Designing a minibinder for a Brevibacterium casei glyoxalase-domain protein

The starting design is a 65-residue minibinder that lays two helices against its target, a glyoxalase/fosfomycin resistance/dioxygenase domain-containing protein from Brevibacterium casei. All structures and effects on binding are computed, not measured.

Target: MPVSPHVFISGGQCAAAFERYRDILGGDLTIALAKDAPPEARMPGAPEDSVMHAELDLGDSRIMGADDPTGTGDAMTGVALFYAAPDPEVAKRIFDVLAEGGEVQMPFAPTFWSAGFGACIDQFGVPWMIDTTQEPAPQ

Starting design: SAALLAQFLAHLRAVEAMRAQVLREMKKNKDDDDDDDDEKKRLRRRLDFLEYIMRYIVRKYLASQ

In silico complex, binder last:
């Protein structure tokens, strides 16, 4: 069973974040809301539309998440979600859309190790590294 | 090779420059005694990720040796 990242999204934005990830990356999205759980399993005061669990199944991998239950969630640090697309045009499109409303850390461009690589923090505070599986042109 | 080293250094320096810019912004916010905690968290997050990107670039260079 593969290791899958689980992210906590601040500000009640988990559903919006995972719907956007599905639009960008494809896959099968499943969302379980607080109102779908038995009352004894709900956090007191949690909104009915709070996401208890989100899962985006990409086939060989998955991303999981939930709305941050504490309301005091710190920014994600020390991690990044790594995604490689088959060619640099596809990877650049994914990078540009993920970076919308967020912050570019390393602009997407060819590097000495990749035909295209970039890094950003998306509008939901999730850090991404976007790579290309195609080899760079010979140097 | 000399060409590979030059490319490595160029990428590393570009990220270092952005890291230096974020550090300047962090010092400006700290001196203003502003209570915008979200902005401080945003800048810290950027700074930390830039540091990790620099390390990632170094690892890619070392792996190419």
């Amino acid at each position: 069973m593969p290791v899958s990242p689980h992210v906590f999204i601040s500000g009640g934005q988990c559903a919006a974040a995972f719907e956007r990830y599905r639009d960008i990356l494809g896959g099968d999205l499943t969302i379980a809301l607080a109102k779908d759980a038995p009352p004894e399993a709900r956090m007191p005061g949690a909104p009915e539309d709070s996401v208890m669990h989100a899962e985006l199944d990409l086939g060989d991998s998955r991303i999981m998440g939930a709305d941050d239950p504490t309301g005091t969630g710190d920014a994600m640090t020390g991690v990044a979600l790594f995604y490689a697309a088959p060619d640099p045009e596809v990877a650049k499109r994914i990078f540009d859309v993920l970076a919308e409303g967020g912050e570019v850390q390393m602009p997407f461009a060819p590097t000495f190790w990749s035909a295209g690589f970039g890094a950003c923090i998306d509008q939901f505070g999730v850090p991404w590294m976007i790579d290309t599986t195609q080899e760079p042109a010979p140097q | 090779s000399a060409a590979l080293l030059a490319q490595f250094l160029a990428h590393l320096r570009a990220v270092e420059a952005m890291r230096a810019q974020v550090l300047r912004e962090m010092k400006k916010n700290k001196d203003d005694d502003d209570d915008d905690d979200d902005e401080k968290k945003r800048l810290r997050r950027r700074l930390d990720f830039l540091e990790y990107i620099m390390r990632y670039i170094v690892r890619k260079y070392l792996a190419s040796q």

The binder's second helix crosses the target's strands, with F49 resting against target A80, Q105, A119, I121, P127 and M129. Binder R42 and R46 form salt bridges with target E103, while Y56 meets target W113, F117 and M129. Residues from both helices gather around F112 in a target loop.

Each step mutates the best design so far, called the reference. Residues numbered up to 65 are the binder's here, and higher numbers are the target's.

Step 1. After F8Q+Y56P, does the binder attach better?

Result: No, it is predicted to attach far less well. F8 touches target F112 and Y56 lies against W113, F117 and M129, but the variant cannot be placed reliably. Proline removes the ring and probably disturbs the second helix, though either mutation could contribute. The starting design remains the reference.

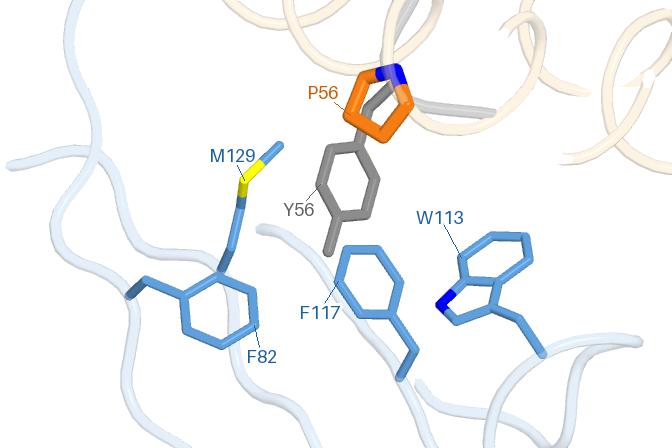
Y56P is laid onto the reference pose near target W113, F117 and M129, with the old side chain gray, the new one orange and target residues blue. Dashes in these pictures mark polar contacts in a single prediction; the discussion ignores those that don't recur across predictions.

Step 2. Does H11D+Y52Q reduce binding?

Result: No, predicted binding holds. D11 keeps histidine's contact with target T111 and trades packing against F112 for a hydrogen bond to its backbone. Q52 only grazes G78, where tyrosine rests, and V79, while R46 loses two hydrogen bonds. Gains and losses may cancel, and neither mutation is kept.

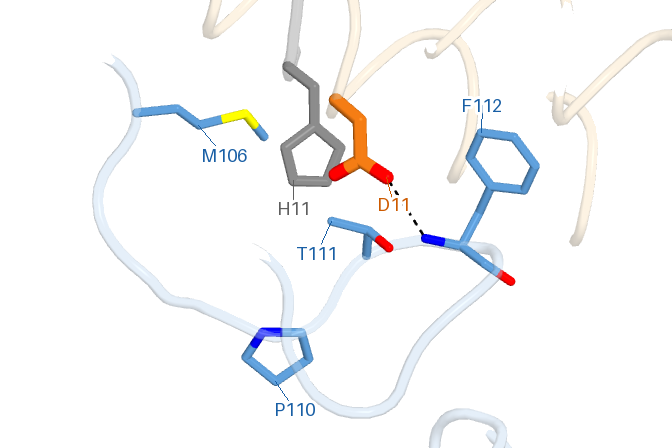
H11D is shown with target P110, T111 and F112.

Step 3. Following R42H+F49S+I53W, how does the binder compare with the reference?

Result: It is predicted to bind far worse and is dropped. No dependable structure emerges. Plausibly, histidine forfeits the E103 salt bridge, serine leaves the nonpolar patch under F49 uncovered, and tryptophan crowds isoleucine's place by Q105, M106 and A119.

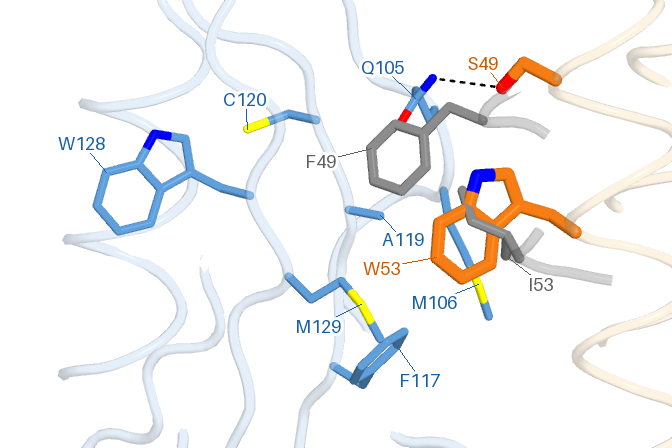
F49S+I53W is shown with target Q105, M106, A119 and M129.

Step 4. Does F8L+V15I+F49W improve binding?

Result: No, predicted binding falls, and the reference stands. The original residues touch target F112, M106 and the patch around I121, respectively, but the new contacts are uncertain. All three replacements are hydrophobic, which suggests that shape matters as well.

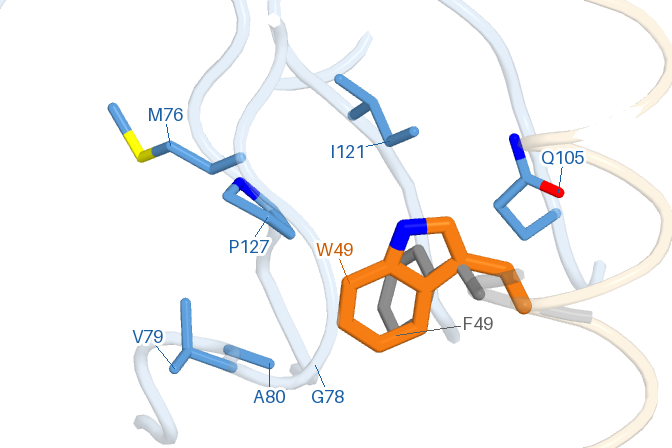
F49W is shown with target V79, A80, I121 and P127.

Step 5. How would Q7E+R42A+F49L change engagement with the target?

Result: It weakens predicted engagement and is set aside. Q7 normally touches target F112, and the variant's position is unresolved. Alanine cannot reproduce the salt bridge from R42 to E103, and leucine offers the strands less surface than phenylalanine, so either could matter.

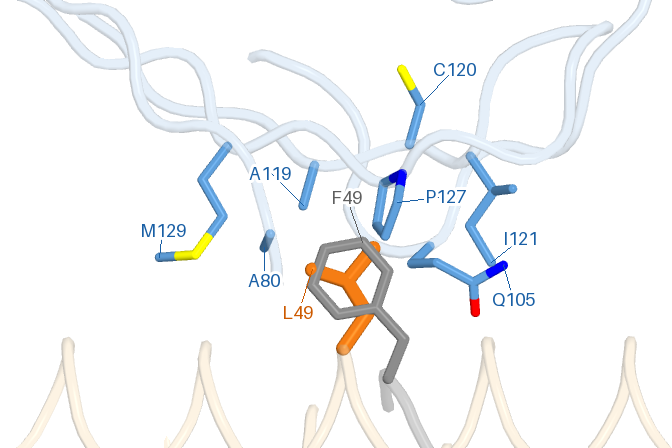
F49L is shown with target A80, A119, I121 and M129.

Step 6. After L4V+R42E+Y61N, does the binder attach better?

Result: No, modelled attachment is far weaker, so the reference stays. L4 and Y61 both flank target F112, and their replacements are smaller. Glutamate at 42 may also repel E103, which arginine attracts, although there is no trustworthy structure to check this against.

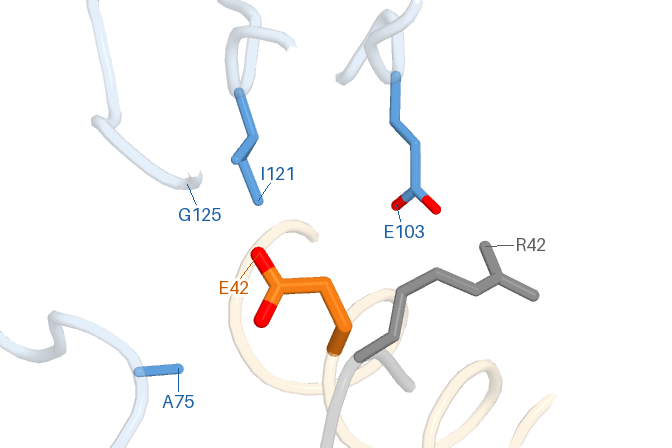
R42E is laid onto the reference pose near target A75, E103 and I121.

Step 7. Does H11D+F49H+Y52Q reduce binding?

Result: No, computed binding is about the same. Compared with step 2, only F49H is added, so histidine seems tolerated in this setting. Its ring loses target A80 and M129 but retains Q105, A119, I121 and P127, and hydrogen bonds to the W128 backbone. D11 and Q52 bond to the F112 and G78 backbones, while R46 loses its salt bridge. Nothing is carried forward.

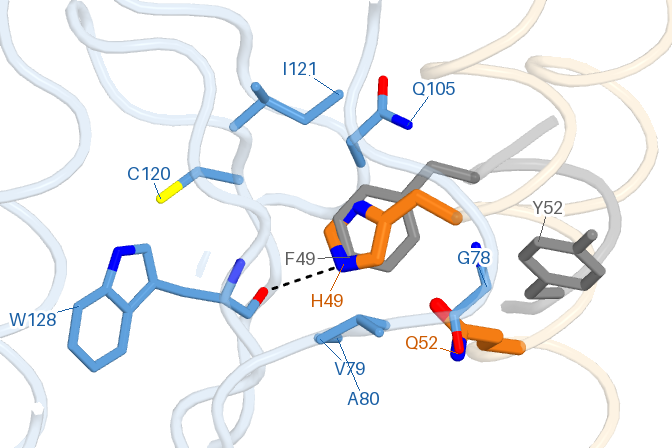
F49H+Y52Q is shown with target G78, V79, I121 and W128.

Step 8. Following M18L+F49L+M54I, how does the binder compare with the reference?

Result: It is expected to bind worse and is discarded. M18 touches target Q105, M54 has no lasting target contact, and the variant's placement is unclear. Leucine at 49 again accompanies a decline, but is not tested alone.

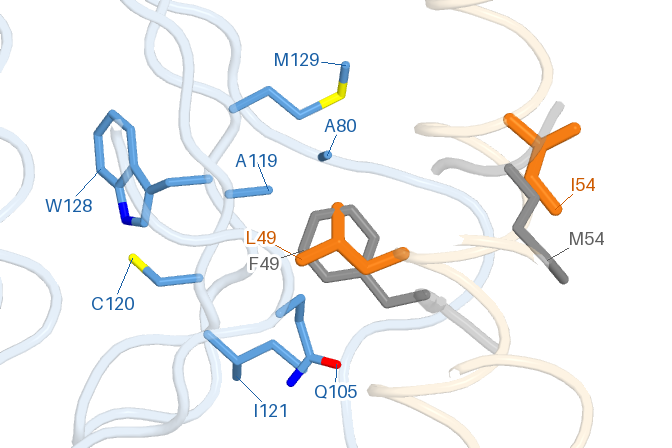
F49L+M54I is shown with target A80, Q105, I121 and M129.

Step 9. Does F8Y+F49Y+K60Q improve binding?

Result: No, predicted binding drops steeply, leaving the reference in place. The new contacts cannot be read with confidence. The added hydroxyls may fit poorly beside target F112 and the strands, and glutamine may not match the reach of lysine along F112 and W113.

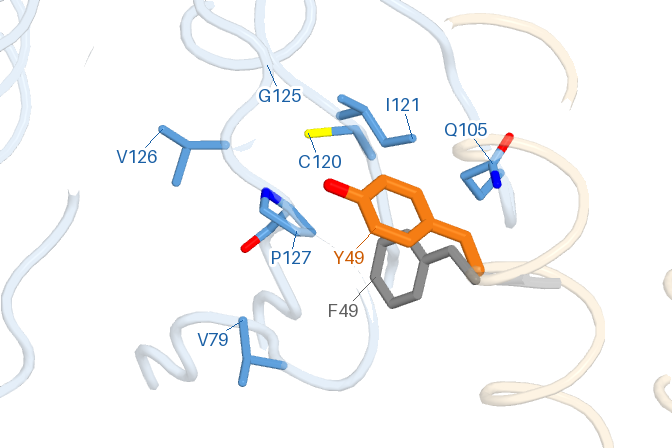
F49Y is laid onto the reference pose near target Q105, I121 and P127.

Step 10. How would R46A+L50N+Y61T change engagement?

Result: It weakens modelled engagement and is not kept. R46 links target E103, Q105 and the V104 backbone through polar bonds that an alanine side chain cannot make. The contacts of L50 with Q105 and Y61 with F112 may suffer too, though the new arrangement is uncertain.

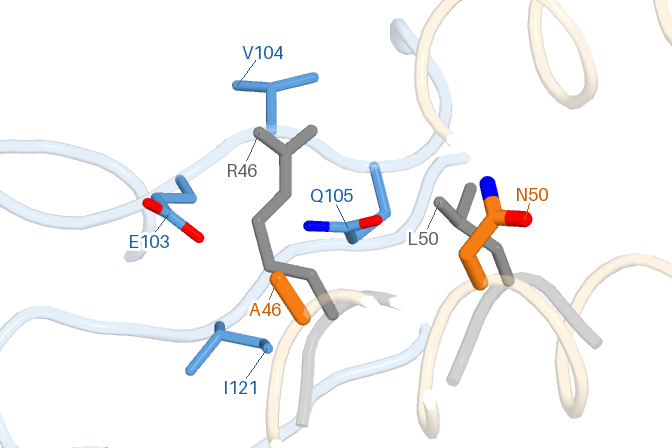
R46A+L50N is shown with target E103, V104 and Q105.

Step 11. After F8Y+R46Q+F49H, does the binder attach better?

Result: No, it is predicted to attach less well, and the reference holds. No reliable placement is found. Since H49 is tolerated in step 7, suspicion falls on the lost charge near target E103 or the hydroxyl near F112, although histidine may depend on its earlier companions.

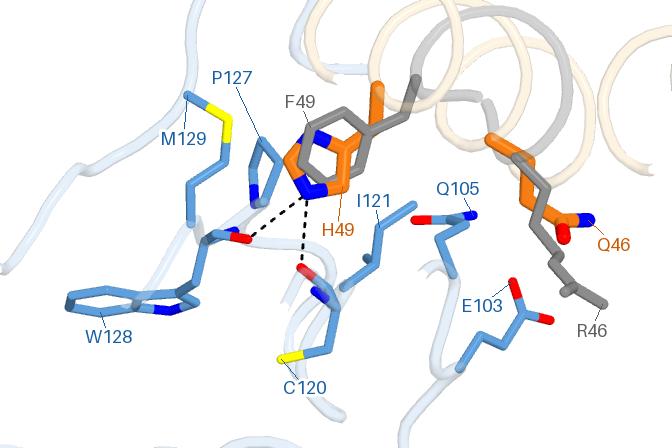
R46Q+F49H is shown with target E103, Q105, I121 and W128.

Step 12. Does H11N+K40Q+Y52M reduce binding?

Result: No, it increases predicted binding, and all three mutations enter the reference. N11 keeps target T111 and adds a hydrogen bond to the F112 backbone. Flexible, nonpolar M52 extends tyrosine's G78 contact to V79, while position 40 still has no stable target partner. Y56 gains contact with F82 and a hydrogen bond to D131, and R46 loses its salt bridge. D11 also bonds to F112 without an overall gain, so that bond alone may not explain the improvement.

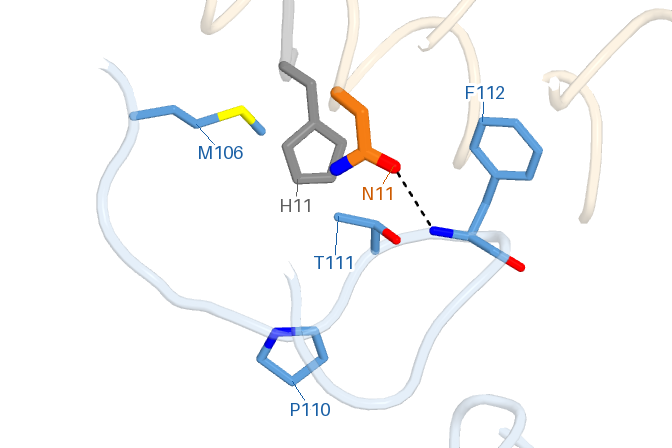
H11N is shown with target P110, T111 and F112.

Step 13. Following N11A+R46M+V58T, how does the binder compare with the reference?

Result: It is predicted to bind worse and is dropped. A11 gives up target T111 and the F112 backbone bond, while M46 merely brushes Q105, to which arginine hydrogen bonds. Position 58 has no persistent contact either way, so the lost polar bonds are a likelier cause.

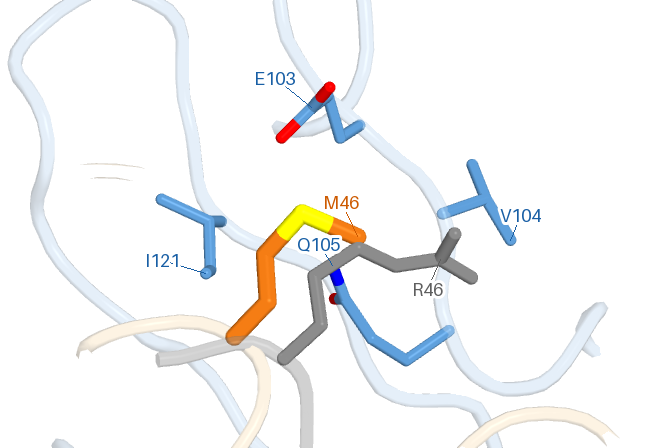
R46M is shown with target E103, V104 and Q105.

Step 14. Does L4Q+M18I+Y61Q improve binding?

Result: No, computed binding declines, and the reference stays. Both glutamines still touch target F112, but polar amides probably suit its ring less than leucine and tyrosine do. I18 also exchanges methionine's M106 contact for glancing ones with Q105 and P107.

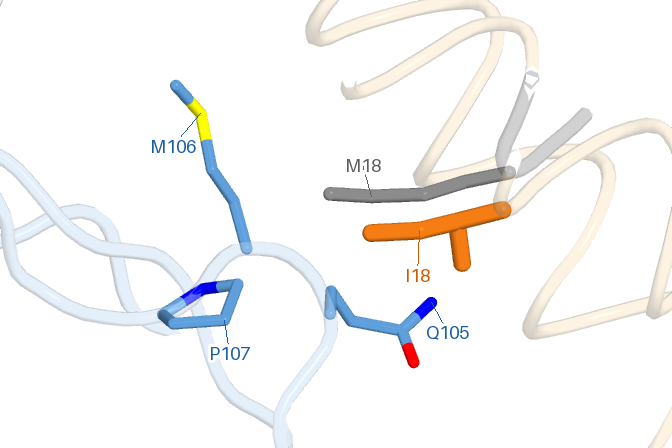
M18I is shown with target Q105, M106 and P107.

Step 15. How would Y56I+I57L+K60I change engagement?

Result: It greatly weakens predicted engagement and is discarded. All three original residues touch target W113, and Y56 also meets F82, F117, M129 and D131. Losing the ring and reshaping its neighbors may spoil this fit, but the variant's contacts remain unresolved.

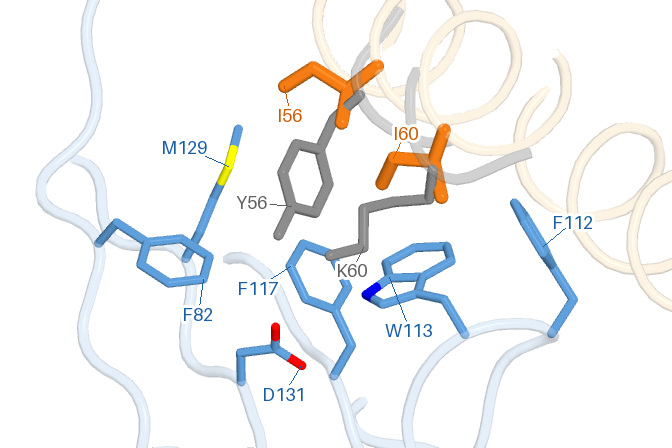
Y56I+K60I is shown with target F82, F112, W113 and F117.

Step 16. After A14P+M18V+Y56F, does the binder attach better?

Result: Yes, it is predicted to attach far better and becomes the reference. F56 loses the hydrogen bond to target D131 but keeps F82, W113, F117 and M129, suggesting that the ring matters more than the hydroxyl. P14 lightly touches P107, where alanine has no regular contact, and V18 meets Q105 in place of M106. R46 regains its E103 salt bridge, and L50 returns to Q105. No one mutation can be given the credit.

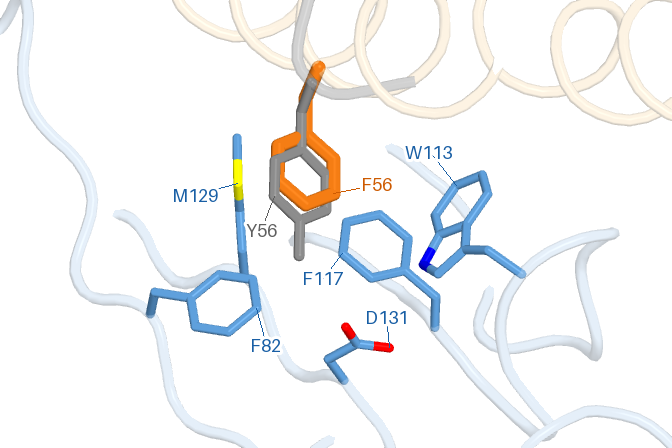
Y56F is shown with target F82, W113, F117, M129 and D131.

Step 17. Does L50F+I53L+I57M reduce binding?

Result: Yes, it sharply reduces predicted binding and is not kept. Position 50 still meets target Q105, and 57 still meets M106 and W113. L53 swaps M106 for F117, and M52 shifts from G78 to A80. These modest changes do not explain so large a loss.

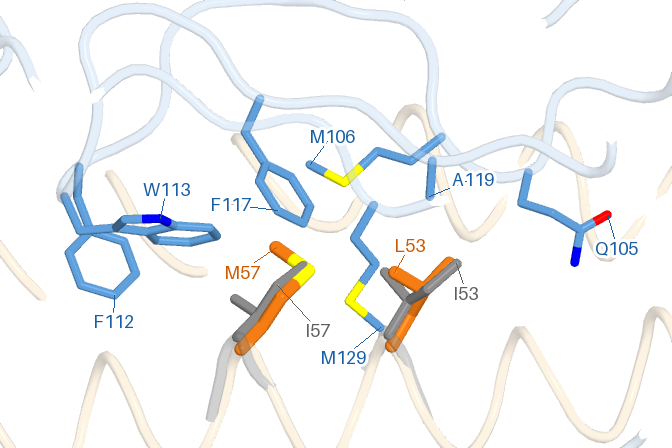
I53L+I57M is shown with target M106, W113, F117 and A119.

Step 18. Following V58T+L62E, how does the binder compare with the reference?

Result: It is predicted to bind better, and both mutations are kept. Neither position consistently touches the target before or after, and some packing elsewhere is lost, including F56 against F82, so contacts do not explain the gain. Polar residues may simply suit these positions outside the interface.

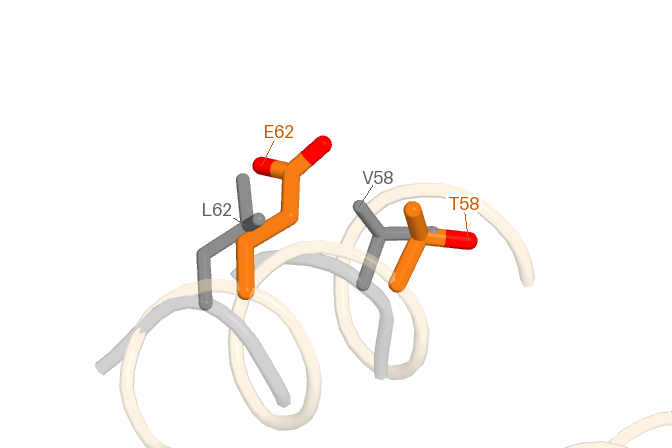
V58T+L62E is shown with no target residue near enough to draw.

Step 19. Does V18K+F49L+K60M improve binding?

Result: No, modelled binding is weaker, and the reference stands. L49 gains target C120 but loses A80 and M129, perhaps because it lacks the broad ring. K18 gains a hydrogen bond to the V104 backbone as R46 loses its own, and M60 retains lysine's contacts with F112 and W113.

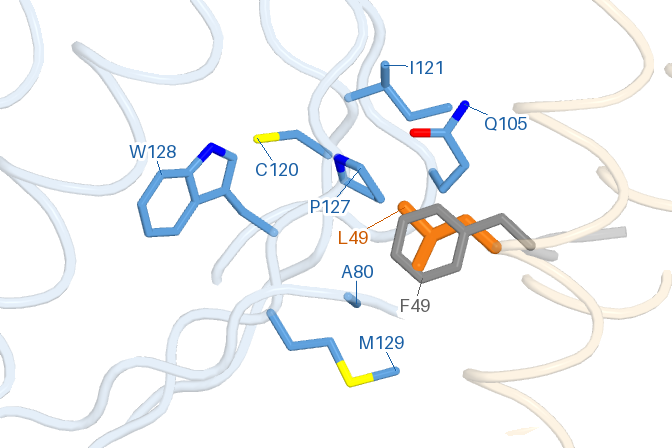
F49L is shown with target A80, C120, I121 and M129.

The best design comes from step 18 and carries H11N+A14P+M18V+K40Q+Y52M+Y56F+V58T+L62E. It is predicted to bind far better than the start, with a confidently modelled interface.

Final design: SAALLAQFLANLRPVEAVRAQVLREMKKNKDDDDDDDDEQKRLRRRLDFLEMIMRFITRKYEASQ

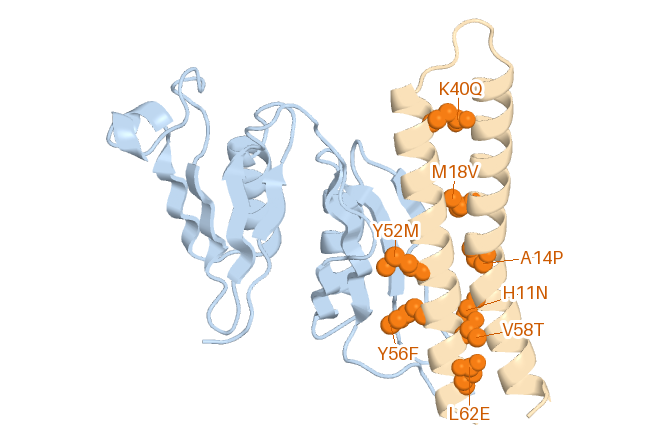
The final complex shows the target in pale blue and the binder in pale orange, with side chains that differ from the start as orange spheres.

The predictions favor a closely fitted nonpolar face across the target's strands: F49 near A119, I121 and M129, I53 and I57 beside M106, and F56 against W113 and F117. Around it they favor L4, F8, K60 and Y61 enclosing target F112, a hydrogen-bonding asparagine at 11, methionine at 52 by G78 and V79, and arginines at 42 and 46 facing E103. Compact residues at 14 and 18 and polar ones at 58 and 62 also accompany gains.

They disfavor sets that remove either arginine, put polar residues at 4 or 61, lose the aromatic ring at 56, or reshape 50, 53 and 57. At 49, histidine is the only replacement found in a design that holds its predicted binding. Because the mutations come in groups, these preferences for individual positions remain inferences.